Client: The target is the tail terminator from Leucobacter komagatae: MSIRAQLGADLEAALPERKFRVVPHLGAVDRLAKPLVQLEQGTVSPSPGASGLRNVGVRVHVVTHLDGITEAAEDAVDALVLEVLDALESLRYLIVGTATKEVWGDTHLSYVIETDTLTRKVQP

The starting minibinder is: MTLNEIADRITELALAGRFREAFRLWRRGRRMVDDGEVPEDAIWNFGMADLRLRHEARKAGFISPNQ

This is the structural model for those sequences.
Amino acid sequence: MSIRAQLGADLEAALPERKFRVVPHLGAVDRLAKPLVQLEQGTVSPSPGASGLRNVGVRVHVVTHLDGITEAAEDAVDALVLEVLDALESLRYLIVGTATKEVWGDTHLSYVIETDTLTRKVQP
Amino acid sequence: MTLNEIADRITELALAGRFREAFRLWRRGRRMVDDGEVPEDAIWNFGMADLRLRHEARKAGFISPNQ
């Protein structure tokens, strides 16, 4: 199971039931019935402290279901990101960093949350 | 101290902003990893403590003596 798939399952379980759609990969955002969380493995780097392990950066995209860049969409995405941050911080294997506001596809307000965790090196 | 205890203490020191102490303990833990015969779960916990220490130190602007 990929890091993205594992994090997606754990995040979905930690979030309010049925409130978010969690997708363990990037994809096109079209019409949304509810808020979307997408997971992107953005970086892989050496772990200086842990031989046999690597540091993995996962970017968590929180996208509002509201169309356009409006006050309502801003209020919604700001509230949604706080819920996602709380859920991410409940995961003991995850370091949760900065959340930064962005616009997805020119039409959806979103946040990108930087997270870090470990993965094992592939054994020969 | 076991590597798990070292990892826990590093995390505590990092969250308290006691970075010099945390990095001293990190060097001790790294020697244990290099010497071998530590459990894989302890290596994971030490790796997470290292990641947390680096995150907190970077946020606070602390320059690691090991760089």

Consultant: All structures and outcomes here are computed predictions, not measurements, and real binding may differ.

Client: What do p.Met48Gln and p.Arg52Pro do in the binder's third helix?

Consultant: Together they are predicted to impair binding. In the starting design, Met48 rests against the target's Tyr93, Ile95 and Leu118, and Arg52 against its Ile95. The mutant cannot be placed reliably. A polar amide may suit that hydrophobic patch poorly, and proline may distort the helix.

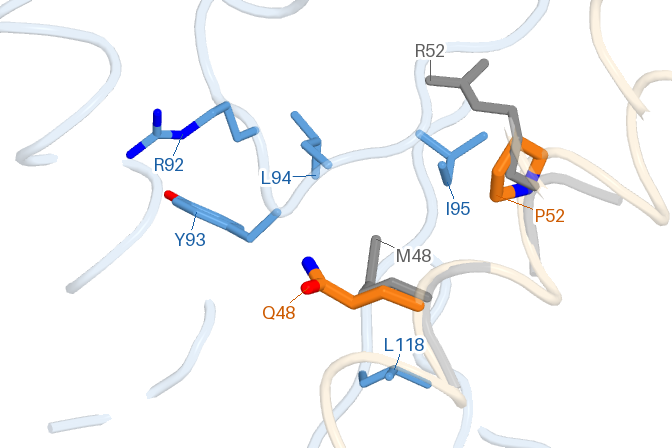
Mutations p.Met48Gln and p.Arg52Pro are overlaid on the earlier pose, with old side chains gray, new ones orange, and target residues, including Tyr93, Ile95 and Leu118, blue. Dashes in these pictures mark polar contacts in a single prediction; the discussion ignores those that don't recur across predictions.

Client: How about p.Arg30Gln in the second helix, with p.Arg52Trp?

Consultant: This pair is expected to hurt, so the starting design remains the incumbent, the best so far. Binder Arg30 originally hydrogen-bonds to the backbone of target Pro48. Losing that bond or crowding target Ile95 with tryptophan could matter, but the mutant's position is too uncertain to tell.

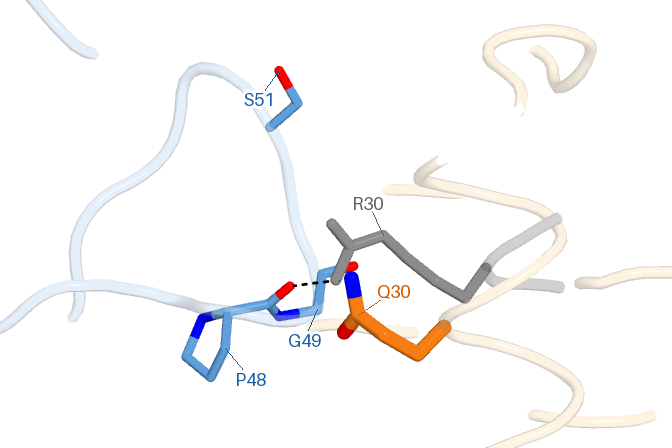
Mutation p.Arg30Gln appears with target Pro48, Gly49 and Ser51.

Client: And p.Glu40Tyr in the loop, with p.Trp44Tyr in the third helix?

Consultant: Binding is predicted to improve, and both are carried forward. Where Glu40 only grazes target Arg120, Tyr40 lies against target Leu53. Tyr44 keeps tryptophan's contact with target Leu118 but gives up Leu53. Binder Arg30 also gains hydrogen bonds to the target's Ser51 and Gly49 backbone. The two rings may cover the leucines better, though neither can be credited alone.

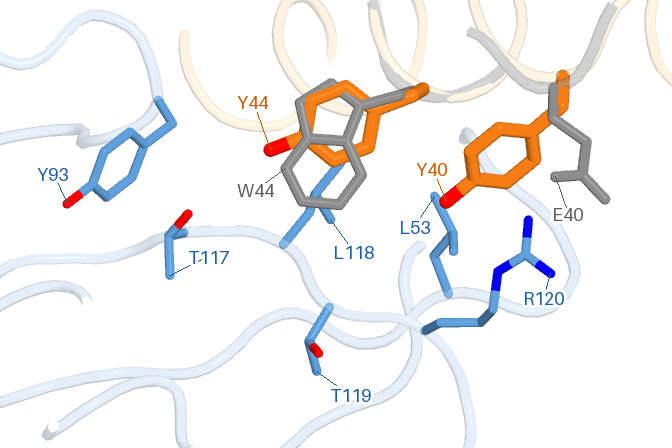
Mutations p.Glu40Tyr and p.Trp44Tyr are shown with target Leu53, Leu118 and Arg120.

Client: What does p.Met48Ile do on that background?

Consultant: It is expected to help and joins the incumbent. Isoleucine retains the target's Tyr93 and Leu118 while letting go of Ile95. Elsewhere, binder Leu51 reaches target Leu118 and binder Asp50 bonds to the backbone of target Gly49, although other contacts with that target loop disappear. A compact, less flexible side chain may seat the helix better.

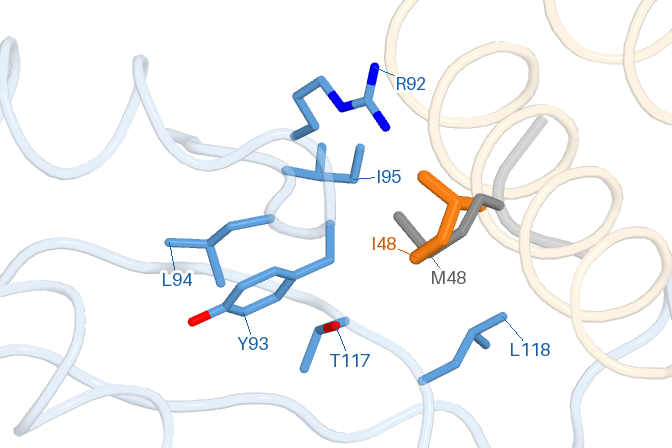
Mutation p.Met48Ile is drawn beside target Tyr93, Ile95 and Leu118.

Client: What about p.Ile43Trp and p.Leu51Glu, in the same helix?

Consultant: They are predicted to impair binding severely. In the incumbent, Ile43 only brushes the target's Ala50 and Leu53, whereas Leu51 sits on its strand residues Ile95, Asp116, Thr117 and Leu118. No dependable arrangement emerges for the mutant. Glutamate is plausibly unwelcome among hydrophobic groups and beside an aspartate, but tryptophan's bulk may also contribute.

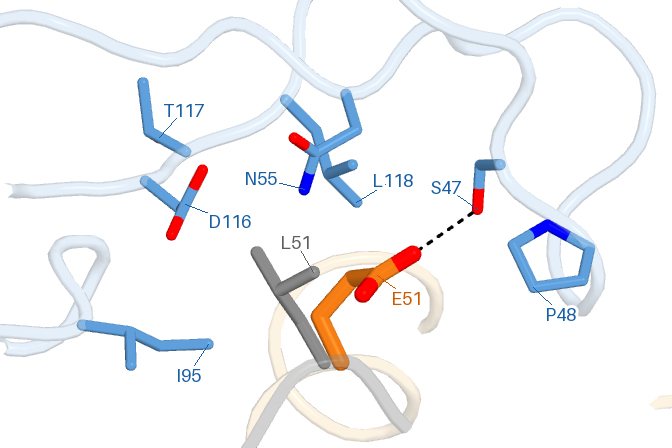
Mutation p.Leu51Glu appears with target Ile95, Asp116, Thr117 and Leu118.

Client: How does the mutant with p.Tyr44Glu and p.Ile48Leu fare?

Consultant: Those mutations are expected to hurt badly. Both original residues touch the target's Tyr93 and Leu118, and the new contacts cannot be assigned with confidence. Trading a ring for a charge probably weakens coverage of this patch, and leucine may fit differently too.

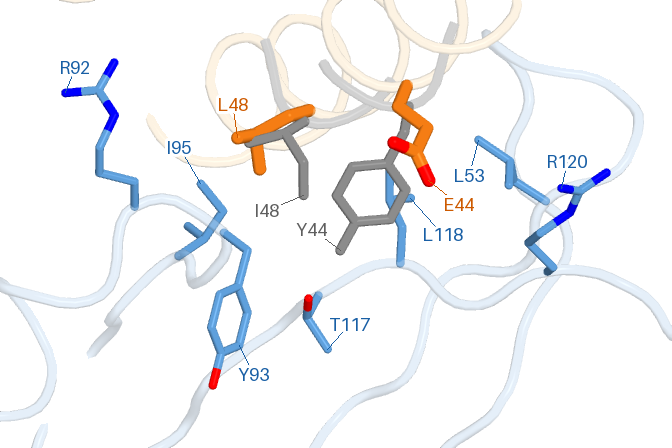
Mutations p.Tyr44Glu and p.Ile48Leu are shown with target Leu53, Tyr93 and Leu118.

Client: What happens with p.Gly47Trp, also in the third helix?

Consultant: This is predicted to improve binding, and it is kept. Glycine scarcely reaches target Leu118, while tryptophan spreads over the target's Gly49, Ala50 and Leu53, apparently filling unused space. Binder Arg52 gains a hydrogen bond to the backbone of target Arg92, as binder Arg30 and Asp50 lose theirs to target Gly49.

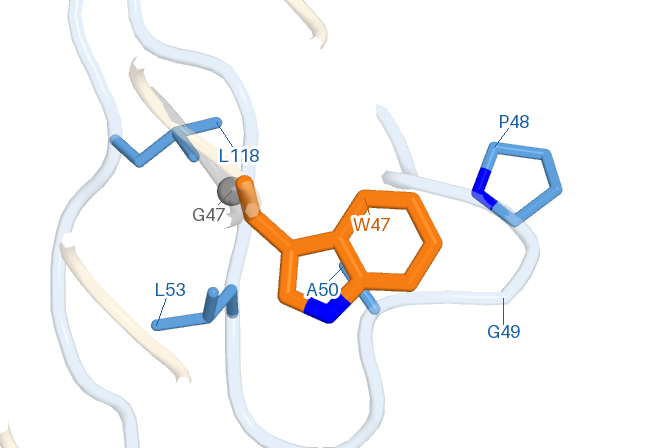
Mutation p.Gly47Trp is drawn with target Gly49, Ala50 and Leu53.

Client: And p.Trp47Phe together with p.Arg52Tyr?

Consultant: The combination is expected to hurt greatly, and it leaves the binder's placement unresolved. Phenylalanine may cover less of the target's Gly49, Ala50 and Leu53. Tyrosine may be unable to copy Arg52, which bonds to the target backbone at Arg92 and Leu94 while leaning on Ile95. Either could be responsible.

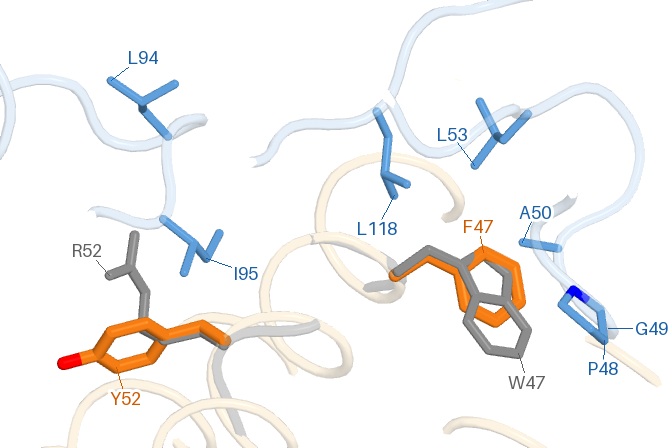
Mutations p.Trp47Phe and p.Arg52Tyr are overlaid on the earlier pose beside target Ala50, Leu53, Leu94 and Ile95.

Client: What of p.Trp26Phe in the second helix, plus p.Val38Pro and p.Tyr40Asp in the loop?

Consultant: The set is expected to help, so all three enter the incumbent. Binder positions 26 and 38 have no consistent target contact before or after. Tyr40's packing against target Arg120 gives way to a hydrogen bond from the Asp40 backbone, and binder Tyr44 gains one to target Thr117. Proline might steady the loop, but the individual contributions are unknown.

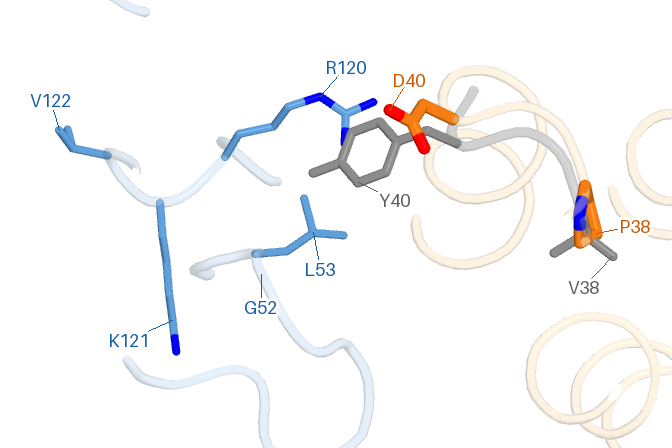
Mutations p.Val38Pro and p.Tyr40Asp appear with target Leu53, Arg120 and Val122.

Client: What if p.Arg30Gln is paired with p.Leu51Ile?

Consultant: That is predicted to impair binding sharply. Binder position 30 loses a faint contact with target Gly49. Ile51 keeps the target's Ile95, Thr117 and Leu118 but misses Asp116. Leucine's shape may suit these strands better, though such small contact changes hardly explain so large an effect.

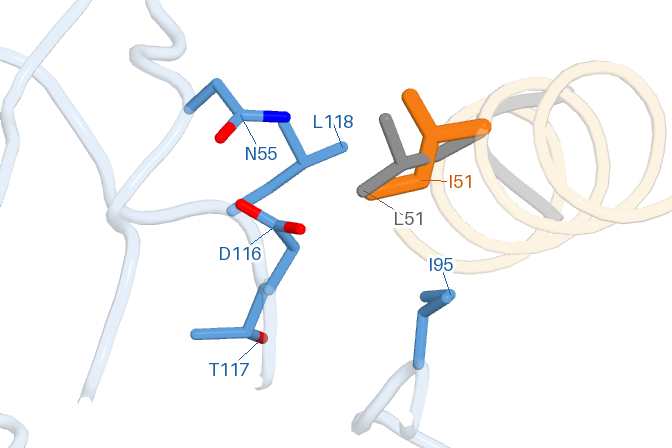
Mutation p.Leu51Ile is shown beside target Ile95, Asp116, Thr117 and Leu118.

Client: How does p.Ile48Leu do alone?

Consultant: It is expected to hurt. Either isomer touches the target's Tyr93 and Leu118, but with leucine, binder Tyr44 loses its hydrogen bond to target Thr117. Since isoleucine also outdoes methionine, branching close to the backbone seems to matter here beyond hydrophobicity.

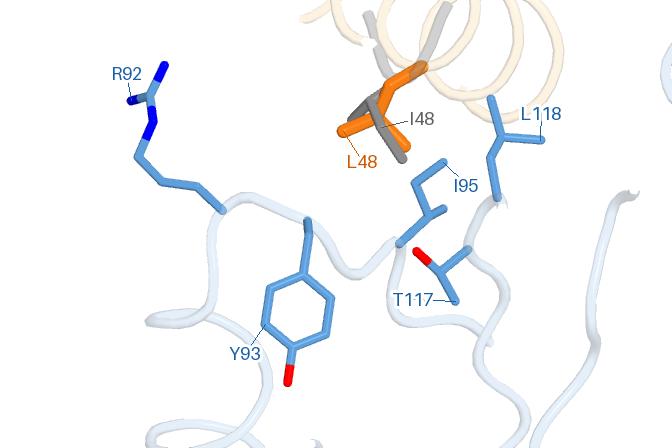
Mutation p.Ile48Leu is drawn with target Tyr93, Thr117 and Leu118.

Client: And p.Trp47Gln, p.Ile48Leu and p.His55Asn, all along the third helix?

Consultant: They are predicted to impair binding heavily, despite new hydrogen bonds. Gln47 bonds to the target's Ser47 and Pro48 backbone, keeping Ala50 and Leu53 but leaving Gly49. Asn55 stays on target Ile95 and bonds to its neighbor Val96's backbone, while Leu48 adds target Ile95. However, binder Asp8 loses a salt bridge to target Arg92, and binder Tyr44 its bond to target Thr117. New polar contacts must compete with water and may not repay these losses.

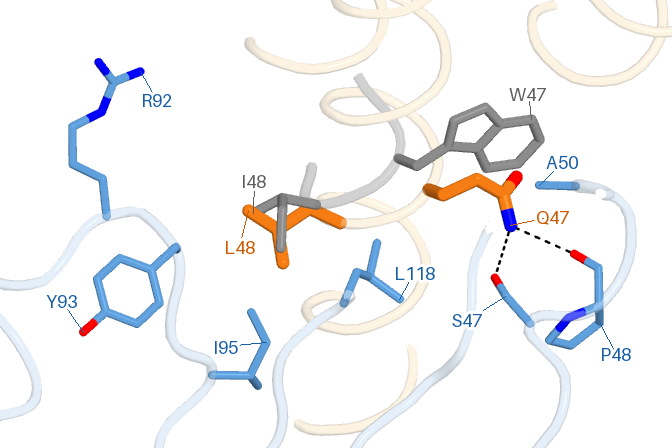
Mutations p.Trp47Gln and p.Ile48Leu appear with target Ser47, Pro48, Tyr93 and Ile95.

Client: What follows from p.Pro39Val in the loop and p.Ile43Thr in the third helix?

Consultant: Predicted binding improves, making this mutant the incumbent. Unlike Pro39, which has no lasting contact, Val39 nestles against the target's Gly52 and Leu53 and bonds through its backbone to target Arg120, replacing binder Asp40's bond. Binder Asp35 now meets target Ser51, and binder Glu37 meets target Gly52 and Val122. Position 43 stays out of regular contact, which suggests a loop effect without ruling out threonine.

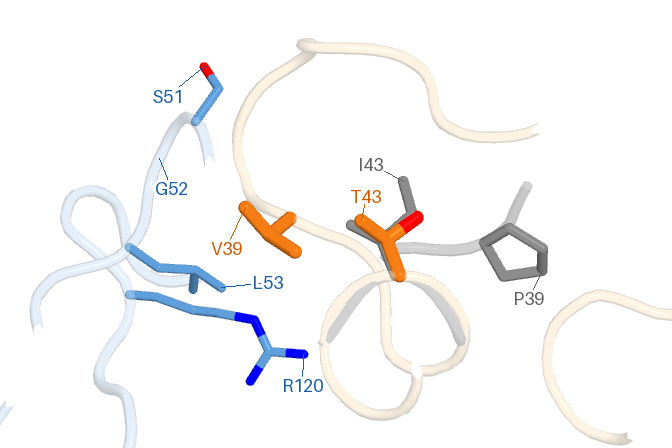
Mutations p.Pro39Val and p.Ile43Thr are shown near target Gly52, Leu53 and Arg120, with the old binder overlaid on the new pose.

Client: What about p.Asp35Tyr in that loop?

Consultant: Expected binding is essentially unchanged, so the incumbent keeps aspartate. Asp35 rests on target Ser51, whereas tyrosine only skims Ser51 and nearby Gly49. The ring seems to find little to cover.

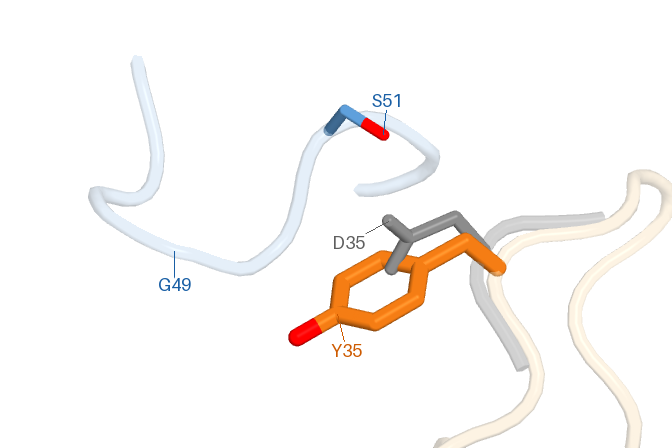
Mutation p.Asp35Tyr is drawn beside target Gly49 and Ser51.

Client: How do p.Glu37Asp and p.Tyr44Met fare?

Consultant: They are expected to hurt. The shorter Asp37 trades the target's Gly52 and Val122 for a hydrogen bond to its Gln123, and binder Pro38 loses target Val122 and Pro124. Met44 retains the target's Leu53, Leu118 and Arg120 and adds Thr119, but lacks tyrosine's bonds to Thr117 and the Leu118 backbone. Either the looser loop or the missing bonds could explain it.

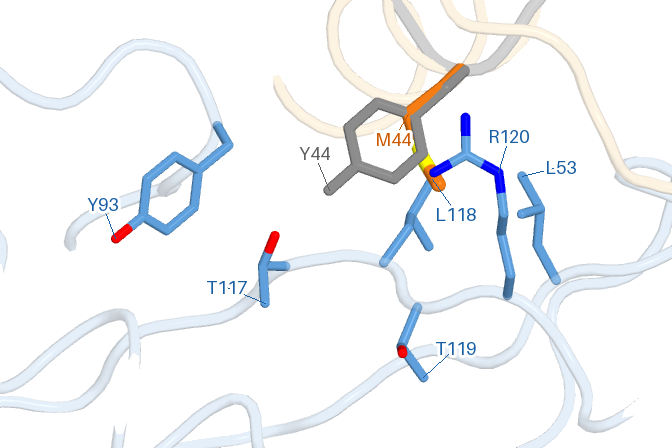
Mutation p.Tyr44Met appears with target Leu53, Thr117, Leu118 and Arg120.

Client: And the loop mutations p.Glu37Tyr, p.Val39Leu and p.Asp40Gly?

Consultant: These are predicted to impair binding greatly. Tyr37 leaves the target's Gly52 and Val122, and Leu39 merely grazes target Ser51, giving up valine's packing and backbone bond. Gly40, like aspartate, hardly meets target Arg120. Binder Asp35 and Pro38 lose contacts too, so extra bulk or glycine's flexibility may unseat the loop.

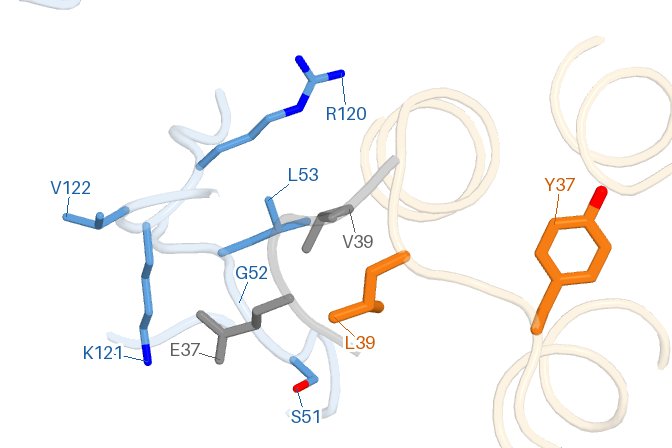
Mutations p.Glu37Tyr and p.Val39Leu are shown with target Ser51, Gly52, Arg120 and Val122.

Client: Which design is best overall?

Consultant: The incumbent, which is predicted to bind far better than the starting design. It carries p.Trp26Phe, p.Val38Pro, p.Pro39Val, p.Glu40Asp, p.Ile43Thr, p.Trp44Tyr, p.Gly47Trp and p.Met48Ile.

Its sequence is: MTLNEIADRITELALAGRFREAFRLFRRGRRMVDDGEPVDDATYNFWIADLRLRHEARKAGFISPNQ

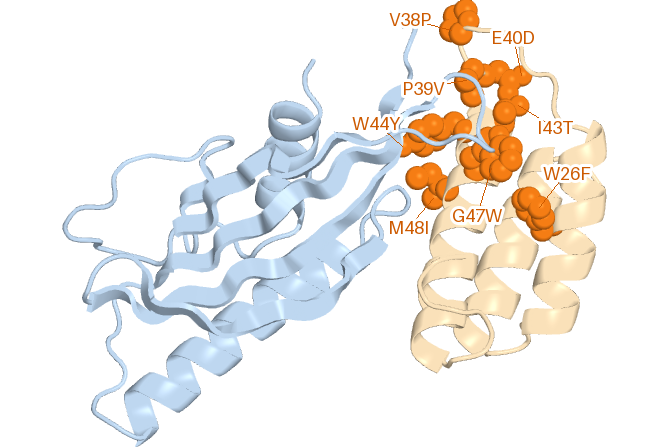
The final complex shows the target in pale blue and the binder in pale orange, with side chains that differ from the start as orange spheres.

Client: So what does this target want from a binder?

Consultant: The predictions favor a helix covering the target's Leu53, Tyr93, Ile95 and Leu118. Single mutations give the clearest support to a broad tryptophan at binder position 47 and a beta-branched isoleucine at 48. Combined mutations suggest keeping tyrosine at 44, for both packing and hydrogen bonds, leucine at 51, and arginine at 52 to reach the target's backbone, with His55 alongside on target Ile95.

They also favor a close-fitting binder loop, with Glu37, Pro38 and Val39 against the target around Gly52 and Val122. Binder Asp8 and Asp41 add salt bridges to target Arg92 and Arg120, respectively.

They argue against leucine at binder position 48 and, less certainly because the mutations come in groups, against acids at 44 or 51, smaller residues at 47, proline within the third helix, and extra bulk at 37 and 39.